The binder covers a mixed surface on the protein component of ribonuclease P from Psittacicella hinzii: a largely hydrophobic helix near the N-terminus, the neighbouring strands, and a rim rich in lysine and arginine. All structures and binding outcomes described here are computed, and none has been measured.

Target sequence: MILKSPLISFFFICYLSMLQDNKRYKFSKDFKLLQAQEFTNVFENKVWRYNSQICSFLIVKNDLNNPRIGFIISKKNIKQANKRNRIKRLLREYIRLNQHTLPNADLILIAKPLMAKSTNSEINQEITTFFQKLDISRLNTEKK

Starting binder, a helical miniprotein of 63 residues: DDELEKKYKNDVEPAMYFMDYLKDEGRDKMLERVYKGFYNILIKMGLYKSAEELKKRYEELMQ

The two are predicted to dock like this:
């Protein structure tokens, strides 16, 4: 669902800053955008969120011509590296097979502790459900 | 406020997982910045229980 949330906006600022080599926030003297209202005003795009018992997906429109995919899969939530890598592989594989329907957006999968015990079928069902509920027309608009 | 805390529960949880992830990656400077930013936002929103839980998680990670 589309949410206006200072917490989620700040989350994306930090995550995108971590991913980009040459971002415009790199040389900011201080991070004065830490107040909730200032972060909301800086990012006018709404964050789409899908939330389940095993994971969350966060997605926001980007200014690129391609999707970007990120993962927040902590060792605390999923101890075994092979299980963490399996989750990444399942999402990447789904995206590769469905590439023509993907929006130009930044997508983050956030694993919850229960995901450690999830089967491939359960994880694939969550991925499928997320993309079925996603309003691609709002995220893939090029007019702006 | 218990209703306010319930309303934003699903927004706070990702912050906790992000901090865990940053610690895994050895990004202690980034972790500190992210923690302080989330904490300040939670206080300004009046989400004091969530702010205390976040602080507790951060202290645990930095032990």
């Amino acid at each position: 669902m589309i949410l206006k949330s200072p917490l989620i906006s700040f989350f994306f600022i930090c995550y995108l800053s971590m991913l980009q080599d040459n971002k415009r926030y790199k040389f900011s003297k201080d991070f004065k955008l830490l107040q909730a209202q200032e972060f909301t005003n800086v990012f006018e795009n709404k964050v789409w969120r899908y939330n389940s018992q095993i994971c969350s997906f966060l997605i926001v429109k980007n200014d690129l011509n391609n999707p970007r995919i990120g993962f927040i899969i902590s060792k605390k939530n999923i101890k075994q590296a092979n299980k963490r890598n399996r989750i990444k592989r399942l999402l990447r594989e789904y995206i590769r097979l469905n590439q023509h329907t993907l929006p130009n957006a930044d997508l983050i999968l956030i694993a919850k502790p229960l995901m450690a015990k999830s089967t491939n079928s359960e994880i694939n069902q969550e991925i499928t459900t997320f993309f079925q509920k996603l309003d691609i027309s709002r995220l893939n608009t090029e007019k702006k | 406020d218990d209703e306010l805390e319930k309303k934003y529960k699903n927004d706070v949880e990702p912050a906790m997982y992000f901090m865990d992830y940053l610690k895994d990656e050895g990004r202690d400077k980034m972790l500190e910045r992210v923690y302080k930013g989330f904490y300040n936002i939670l206080i300004k929103m009046g989400l004091y229980k969530s702010a205390e839980e976040l602080k507790k998680r951060y202290e645990e990670l930095m032990q």

Binder helix 1 runs from target Leu7 and Arg49 across Ile110 and Ile72 to the loop around Lys75. Helix 2 lies along the target helix bearing Leu7, Phe10 and Cys14, while helix 3 mostly stands back. Each mutant is made from, and compared with, the parent sequence, meaning the best design so far. Changes are always in the binder.

## Mutant 1: Ile41 to Leu

Once Ile41 is changed to Leu, predicted affinity is about the same. On helix 2, the isoleucine touches target Pro6, Leu7, Phe10 and Phe39, and leucine keeps all but Phe39. Elsewhere, binder Tyr8 gains target Leu7 and binder Met30 loses target Cys14. This looks like an even trade between similar side chains, and the parent sequence stays.

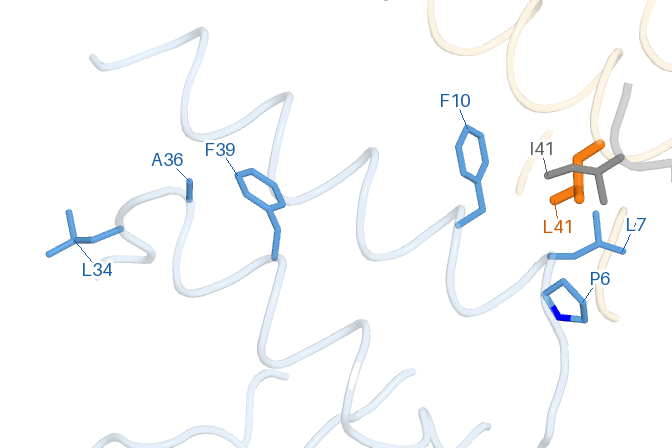
Ile41 to Leu, with the old side chain gray, the new one orange, and target residues including Leu7, Phe10 and Phe39 blue. These views use one predicted model apiece and draw its polar contacts as dashes; the text counts only contacts that most of the models share.

## Mutant 2: Met45 to Phe

Met45 to Phe seems roughly neutral for predicted binding. The methionine, on helix 2, rests against target Pro6 and Leu7, whereas the ring reaches only Pro6. Either hydrophobic side chain apparently serves, and Met45 is retained.

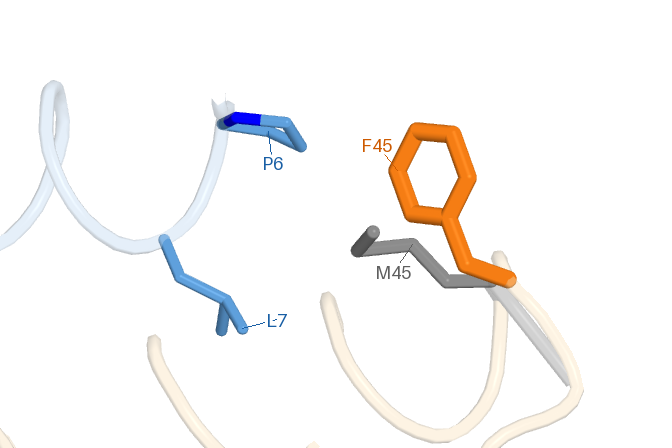
Met45 to Phe beside target Pro6 and Leu7.

## Mutant 3: Phe18 to Pro and Tyr21 to Asp

Changing Phe18 to Pro and Tyr21 to Asp is expected to give a binder far inferior to the parent sequence. Both helix 1 rings cover target Met18 and Ile72, and Phe18 also meets target Phe11, Cys14 and Tyr15. The mutant cannot be placed reliably on the target. Proline probably disrupts the helix and aspartate brings charge to a greasy patch, but their effects cannot be separated.

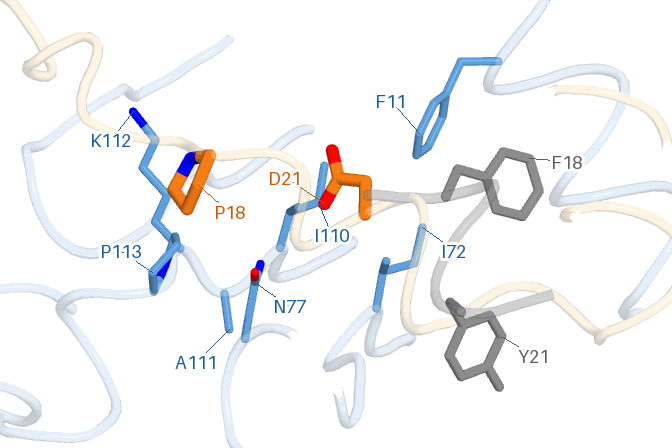
Phe18 to Pro and Tyr21 to Asp, laid onto the parent's pose near target Phe11, Ile72 and Ile110.

## Mutant 4: Tyr17 to Ser and Gly37 to Trp

Tyr17 to Ser with Gly37 to Trp makes the modelled binding worse. Tyr17, on helix 1, lies among target Asn77, Ile110, Lys112 and Pro113, while serine only grazes Ile72 and Ile110. On helix 2, tryptophan reaches target Phe10, Cys14, Phe27 and Phe31, where glycine offers almost nothing. Binder Glu13 also switches its salt bridge from target Lys112 to Arg49. The new ring may fail to repay the loss of the old one, and neither change is kept.

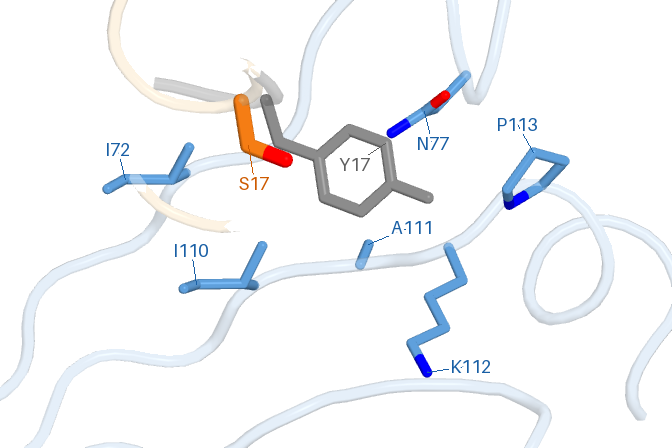
Tyr17 to Ser among target Asn77, Ile110, Lys112 and Pro113.

## Mutant 5: Arg33 to His

Between the parent sequence and the Arg33 to His mutant, neither is predicted to be clearly the better binder. The helix 2 arginine leans on target Phe31, and histidine merely brushes target Phe10 and Cys14. The Phe31 contact therefore seems to count for little. Arg33 stays.

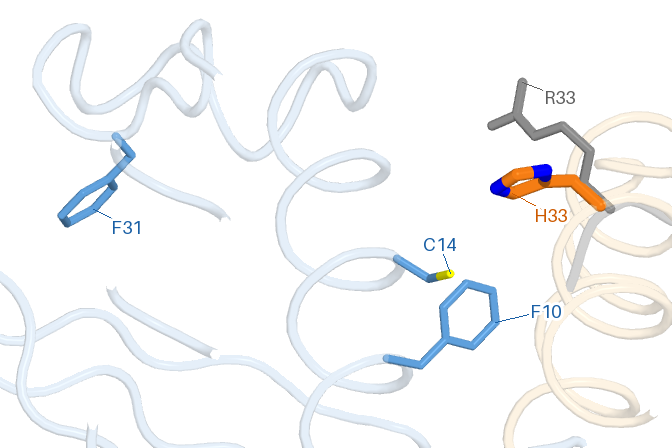
Arg33 to His near target Phe10, Cys14 and Phe31.

## Mutant 6: Asn10 to Asp and Tyr21 to Phe

The mutant with Asn10 to Asp and Tyr21 to Phe shows better predicted binding and becomes the parent sequence. On helix 1, Asp10 keeps the hydrogen bond to target Asn51, although the backbone hydrogen bond to target Arg49 is less consistent. Phe21 covers target Met18 and Ile72 just as tyrosine does. A carboxylate may suit the nearby arginine, and a ring without a hydroxyl may suit the nonpolar patch, but neither change is tested alone.

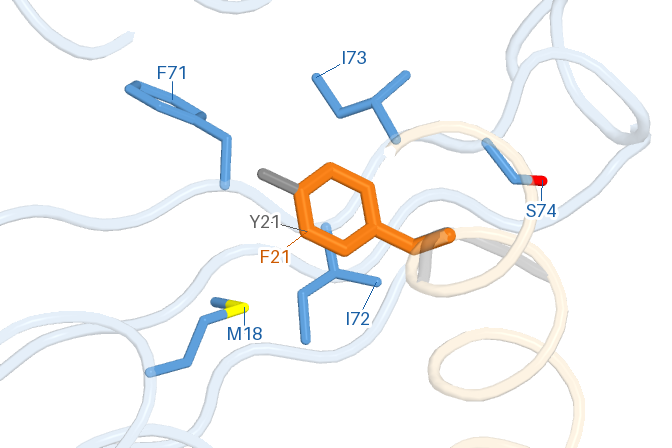
Tyr21 to Phe beside target Met18 and Ile72.

## Mutant 7: Asp11 to Leu and Glu13 to Tyr

With Asp11 to Leu and Glu13 to Tyr in the sequence, affinity is predicted to be far lower. On helix 1, Asp11 forms a salt bridge with target Arg49, hydrogen-bonds to Ser5 and touches Leu7 and Ile8, while Glu13 pairs with target Lys112. The mutant has no trustworthy docked position, plausibly because uncharged replacements cannot make those salt bridges. Both acids stay.

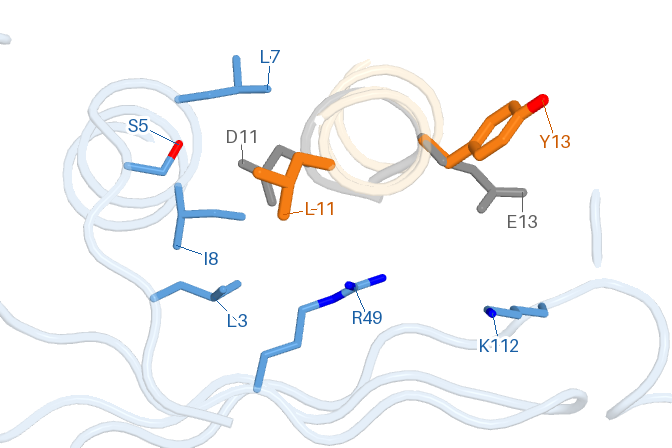
Asp11 to Leu and Glu13 to Tyr, with target Ser5, Arg49 and Lys112.

## Mutant 8: Ala15 to Met

Ala15 to Met seems to help binding in the model, and it is carried forward. Alanine on helix 1 scarcely reaches target Phe11, whereas methionine extends to target Leu7, probably filling spare hydrophobic space. The surroundings adjust too: binder Leu22 gains target Met18 and binder Arg33 pairs with target Asp21, while helix 2 gives up some contact with target Leu7, Cys14 and Phe39.

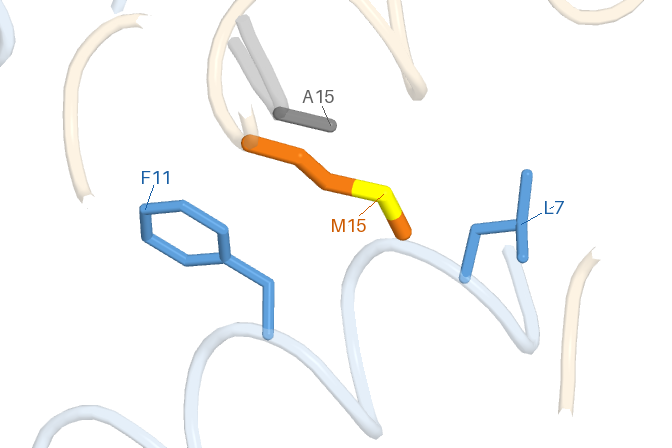
Ala15 to Met beside target Leu7 and Phe11.

## Mutant 9: Tyr17 to Asp and Leu54 to Ala

For binding, Tyr17 to Asp with Leu54 to Ala is expected to fall far below the parent sequence. Aspartate hydrogen-bonds to target Asn77 and still touches Ile110, but loses the ring's contact with Lys112 and Pro113. Position 54, on helix 3, has no lasting target contact with either residue. The missing ring is a likely cause, though alanine could also weaken the binder's own fold.

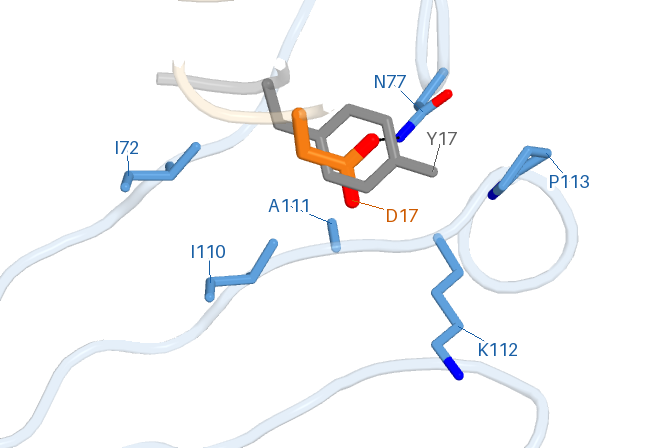
Tyr17 to Asp among target Asn77, Ile110, Lys112 and Pro113.

## Mutant 10: Val34 to Phe and Ile41 to Leu

Of the parent sequence and the mutant with Val34 to Phe and Ile41 to Leu, the better predicted binder is the mutant, so both changes are kept. Valine on helix 2 hardly reaches target Cys14, while phenylalanine lies against both Phe10 and Cys14. Leu41 holds target Leu7 and Phe10 and adds Ala36 and Phe39. The neutral result of Mutant 1 points toward Phe34, but leucine makes different contacts in this background and may contribute.

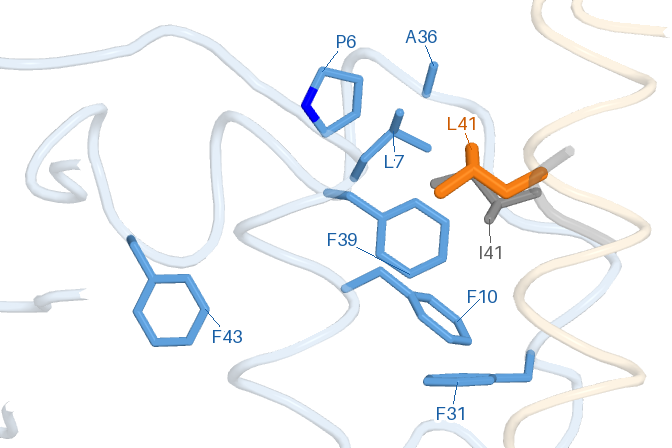
Ile41 to Leu among target Leu7, Phe10, Ala36 and Phe39.

## Mutant 11: Asp11 to Met and Glu13 to Asp

The mutant with Asp11 to Met and Glu13 to Asp shows much poorer predicted binding, and no dependable complex emerges. Methionine cannot reproduce the polar links to target Ser5 and Arg49, and the shorter acid may fall short of target Lys112. Mutant 7 also removes Asp11, which suggests that it matters, but Glu13 changes both times.

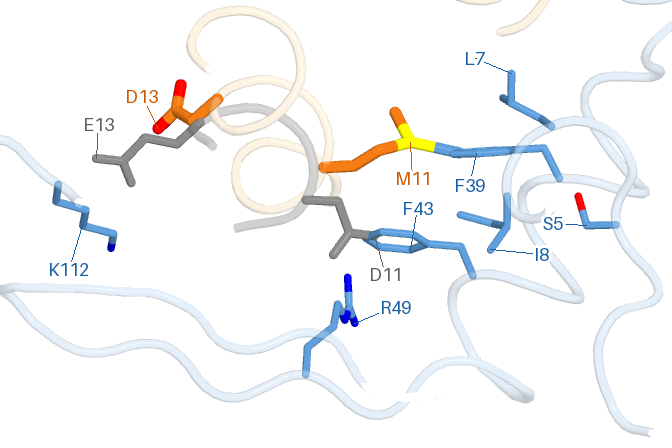
Asp11 to Met and Glu13 to Asp, with target Ser5, Arg49 and Lys112.

## Mutant 12: Asp10 to Asn and Met15 to Tyr

Once Asp10 to Asn and Met15 to Tyr are introduced, computed affinity is far lower. Asn10 keeps target Asn51 and regains the backbone hydrogen bond to Arg49, while Tyr15 touches target Leu7 as well as Phe11. These contacts do not explain the loss. The missing charge or a bulky, polar-tipped ring at position 15 could be responsible, and both changes are dropped.

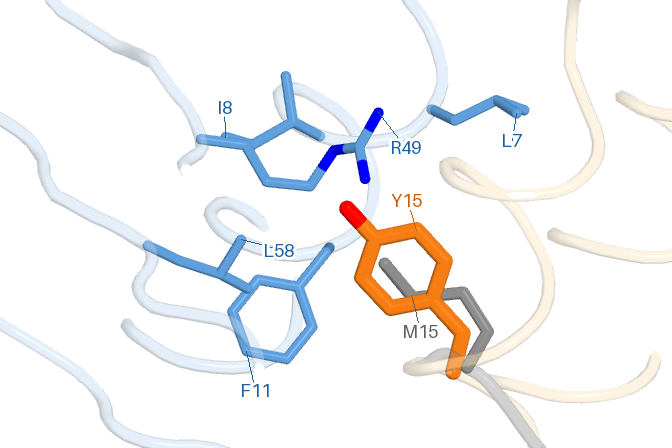
Met15 to Tyr near target Leu7, Phe11 and Arg49.

## Mutant 13: Tyr17 to Ser and Leu41 to Phe

Tyr17 to Ser with Leu41 to Phe seems to hurt predicted binding badly. Serine again only skims the surface that tyrosine covers, and Phe41 gains target Pro6 but loses Ala36 and Phe39. Binder Asp10 and Glu13 also let go of target Asn51 and Lys112. Each replacement of Tyr17 so far accompanies a loss, although always alongside another change.

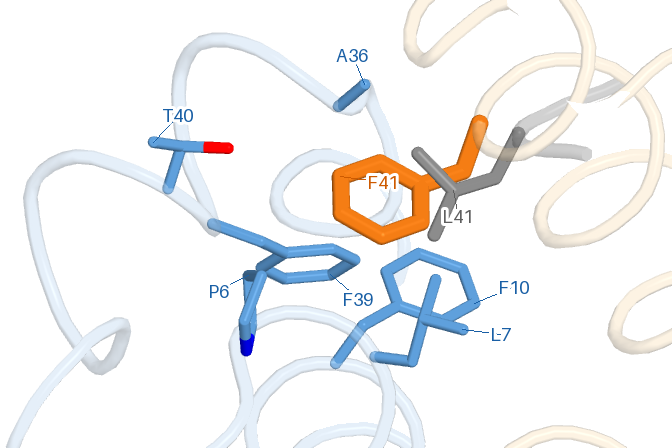
Leu41 to Phe among target Pro6, Leu7, Phe10, Ala36 and Phe39.

## Mutant 14: Val12 to Phe

Val12 to Phe is expected to leave binding on par with the parent sequence. Either side chain at this helix 1 position makes only glancing contact with target Leu7, so the added bulk apparently finds nothing to fill. Binder Pro14 loses target Ser56 at no evident cost, and Val12 stays.

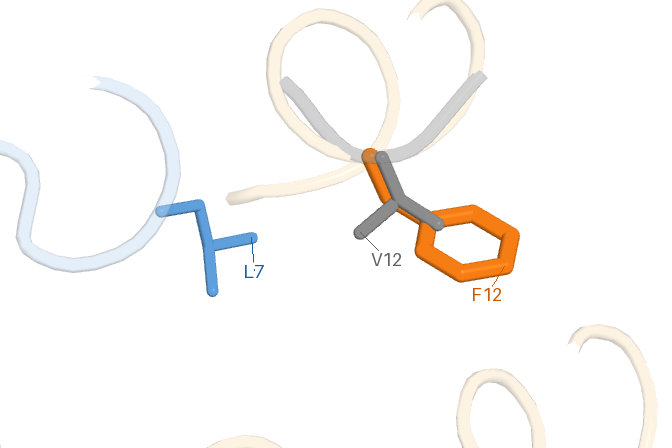
Val12 to Phe near target Leu7.

## Mutant 15: Phe18 to Leu and Phe21 to Gln

Phe18 to Leu with Phe21 to Gln makes the modelled binding far worse. Leucine still meets target Phe11, Met18 and Ile72, and adds Tyr15. Glutamine trades the ring's contact with target Ile72 for hydrogen bonds to the backbone of Phe71 and Ile73. Polar groups must shed water to form such bonds, so these may be poor compensation for the lost aromatic surface. Both phenylalanines stay.

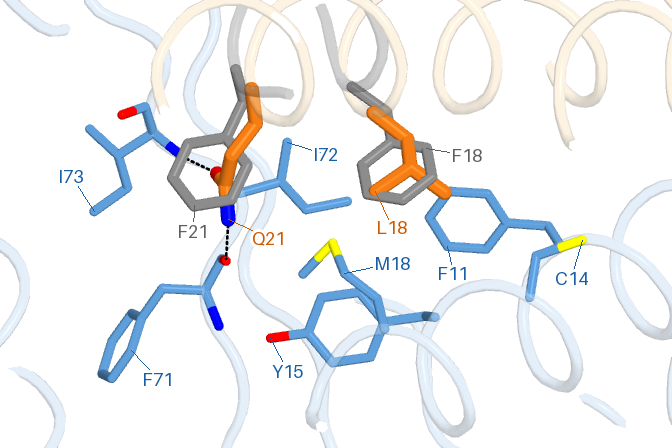
Phe18 to Leu and Phe21 to Gln, with target Phe11, Met18, Phe71, Ile72 and Ile73.

## Mutant 16: Phe34 to Tyr and Leu42 to Val

Set against the mutant with Phe34 to Tyr and Leu42 to Val, the parent sequence is the better predicted binder. Tyr34 hydrogen-bonds to the backbone of target Cys14 and Met18 but leaves Phe10. Further along helix 2, the shorter valine nearly loses leucine's contact with target Leu7. New hydrogen bonds again seem not to make up for reduced hydrophobic contact, though either change could be at fault.

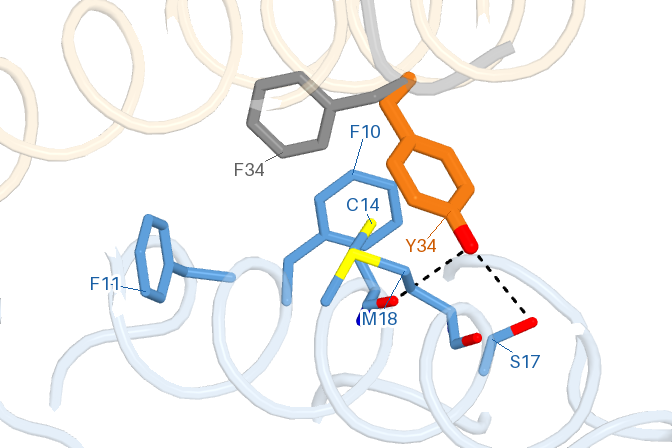
Phe34 to Tyr beside target Phe10, Cys14 and Met18.

## Mutant 17: Phe21 to Glu

The Phe21 to Glu mutant shows far poorer predicted binding. Phenylalanine rests on target Ile72, and with glutamate the binder finds no convincing placement. This single change isolates position 21. Together with the aspartate and glutamine mutants, it suggests that this spot needs a hydrophobic ring, despite the lysines in the adjoining target loop.

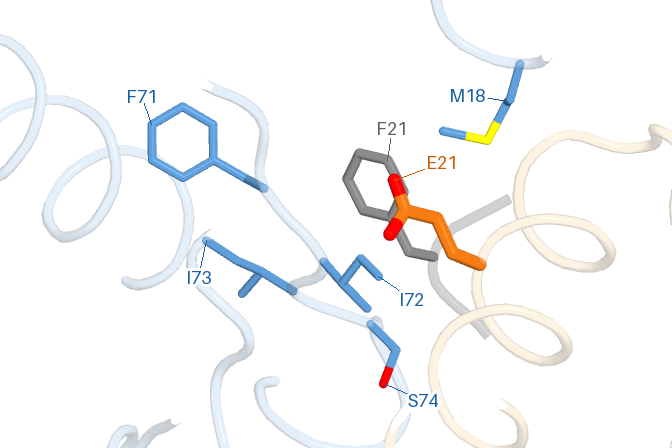
Phe21 to Glu near target Met18, Ile72 and Ser74.

## Mutant 18: Phe34 to Ile and Phe38 to Lys

With Phe34 to Ile and Phe38 to Lys in place, expected affinity is far lower. In the parent sequence, these helix 2 rings together cover target Leu7, Phe10 and Cys14. In the mutant the whole binder shifts: Ile34 meets target Thr40, Lys38 has no stable partner, and Asp10 loses target Asn51. Shrinking one side chain and charging the other probably spoils the fit against the hydrophobic helix.

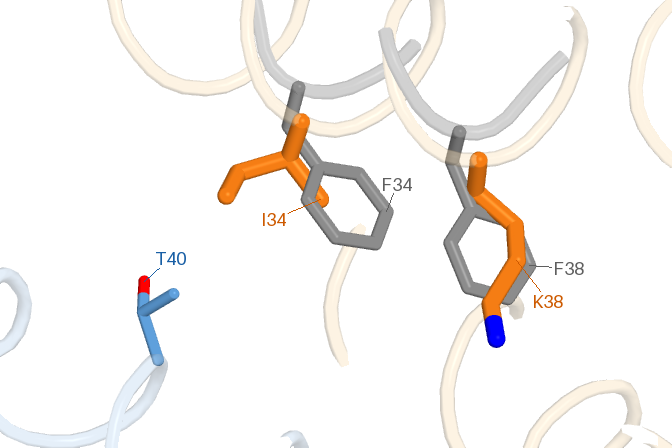
Phe34 to Ile and Phe38 to Lys, with the old binder laid onto the new pose and target Thr40 drawn.

## The best design and what the target wants

The best design overall is Mutant 10, which is predicted to bind far better than the starting binder. It carries Asn10 to Asp, Ala15 to Met, Tyr21 to Phe, Val34 to Phe and Ile41 to Leu.

Final sequence: DDELEKKYKDDVEPMMYFMDFLKDEGRDKMLERFYKGFYNLLIKMGLYKSAEELKKRYEELMQ

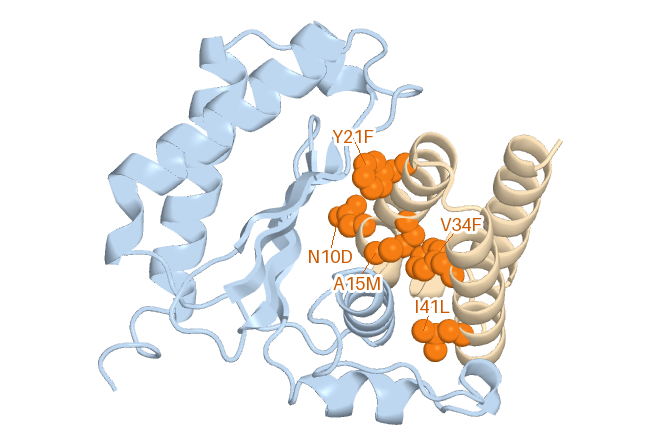
The final complex, with the target pale blue, the binder pale orange and the side chains that differ from the start as orange spheres.

On helix 1, the predictions favor acids followed by a hydrophobic stripe. Binder Asp10 meets target Asn51, Asp11 meets target Ser5 and Arg49, and Glu13 meets target Lys112. A flexible Met15 then reaches target Phe11, Tyr17 lies against target Ile110 and Pro113, and Phe18 and Phe21 cover target Ile72. On helix 2, they favor phenylalanine at 34 and 38 and leucine at 41 and 42, covering target Leu7, Phe10 and Cys14. Binder positions 12, 33 and 45 tolerate the replacements tried, without benefit.

The predictions disfavor removing the acids, shrinking the central rings, putting proline in helix 1, and placing charge at 21 or 38. Much of this rests on paired changes, so the firmest single-residue evidence is for methionine over alanine at 15 and phenylalanine over glutamate at 21. Overall, they favor well-fitted nonpolar side chains in the centre, even over ones that add hydrogen bonds, with acids placed where they can reach the target's basic rim.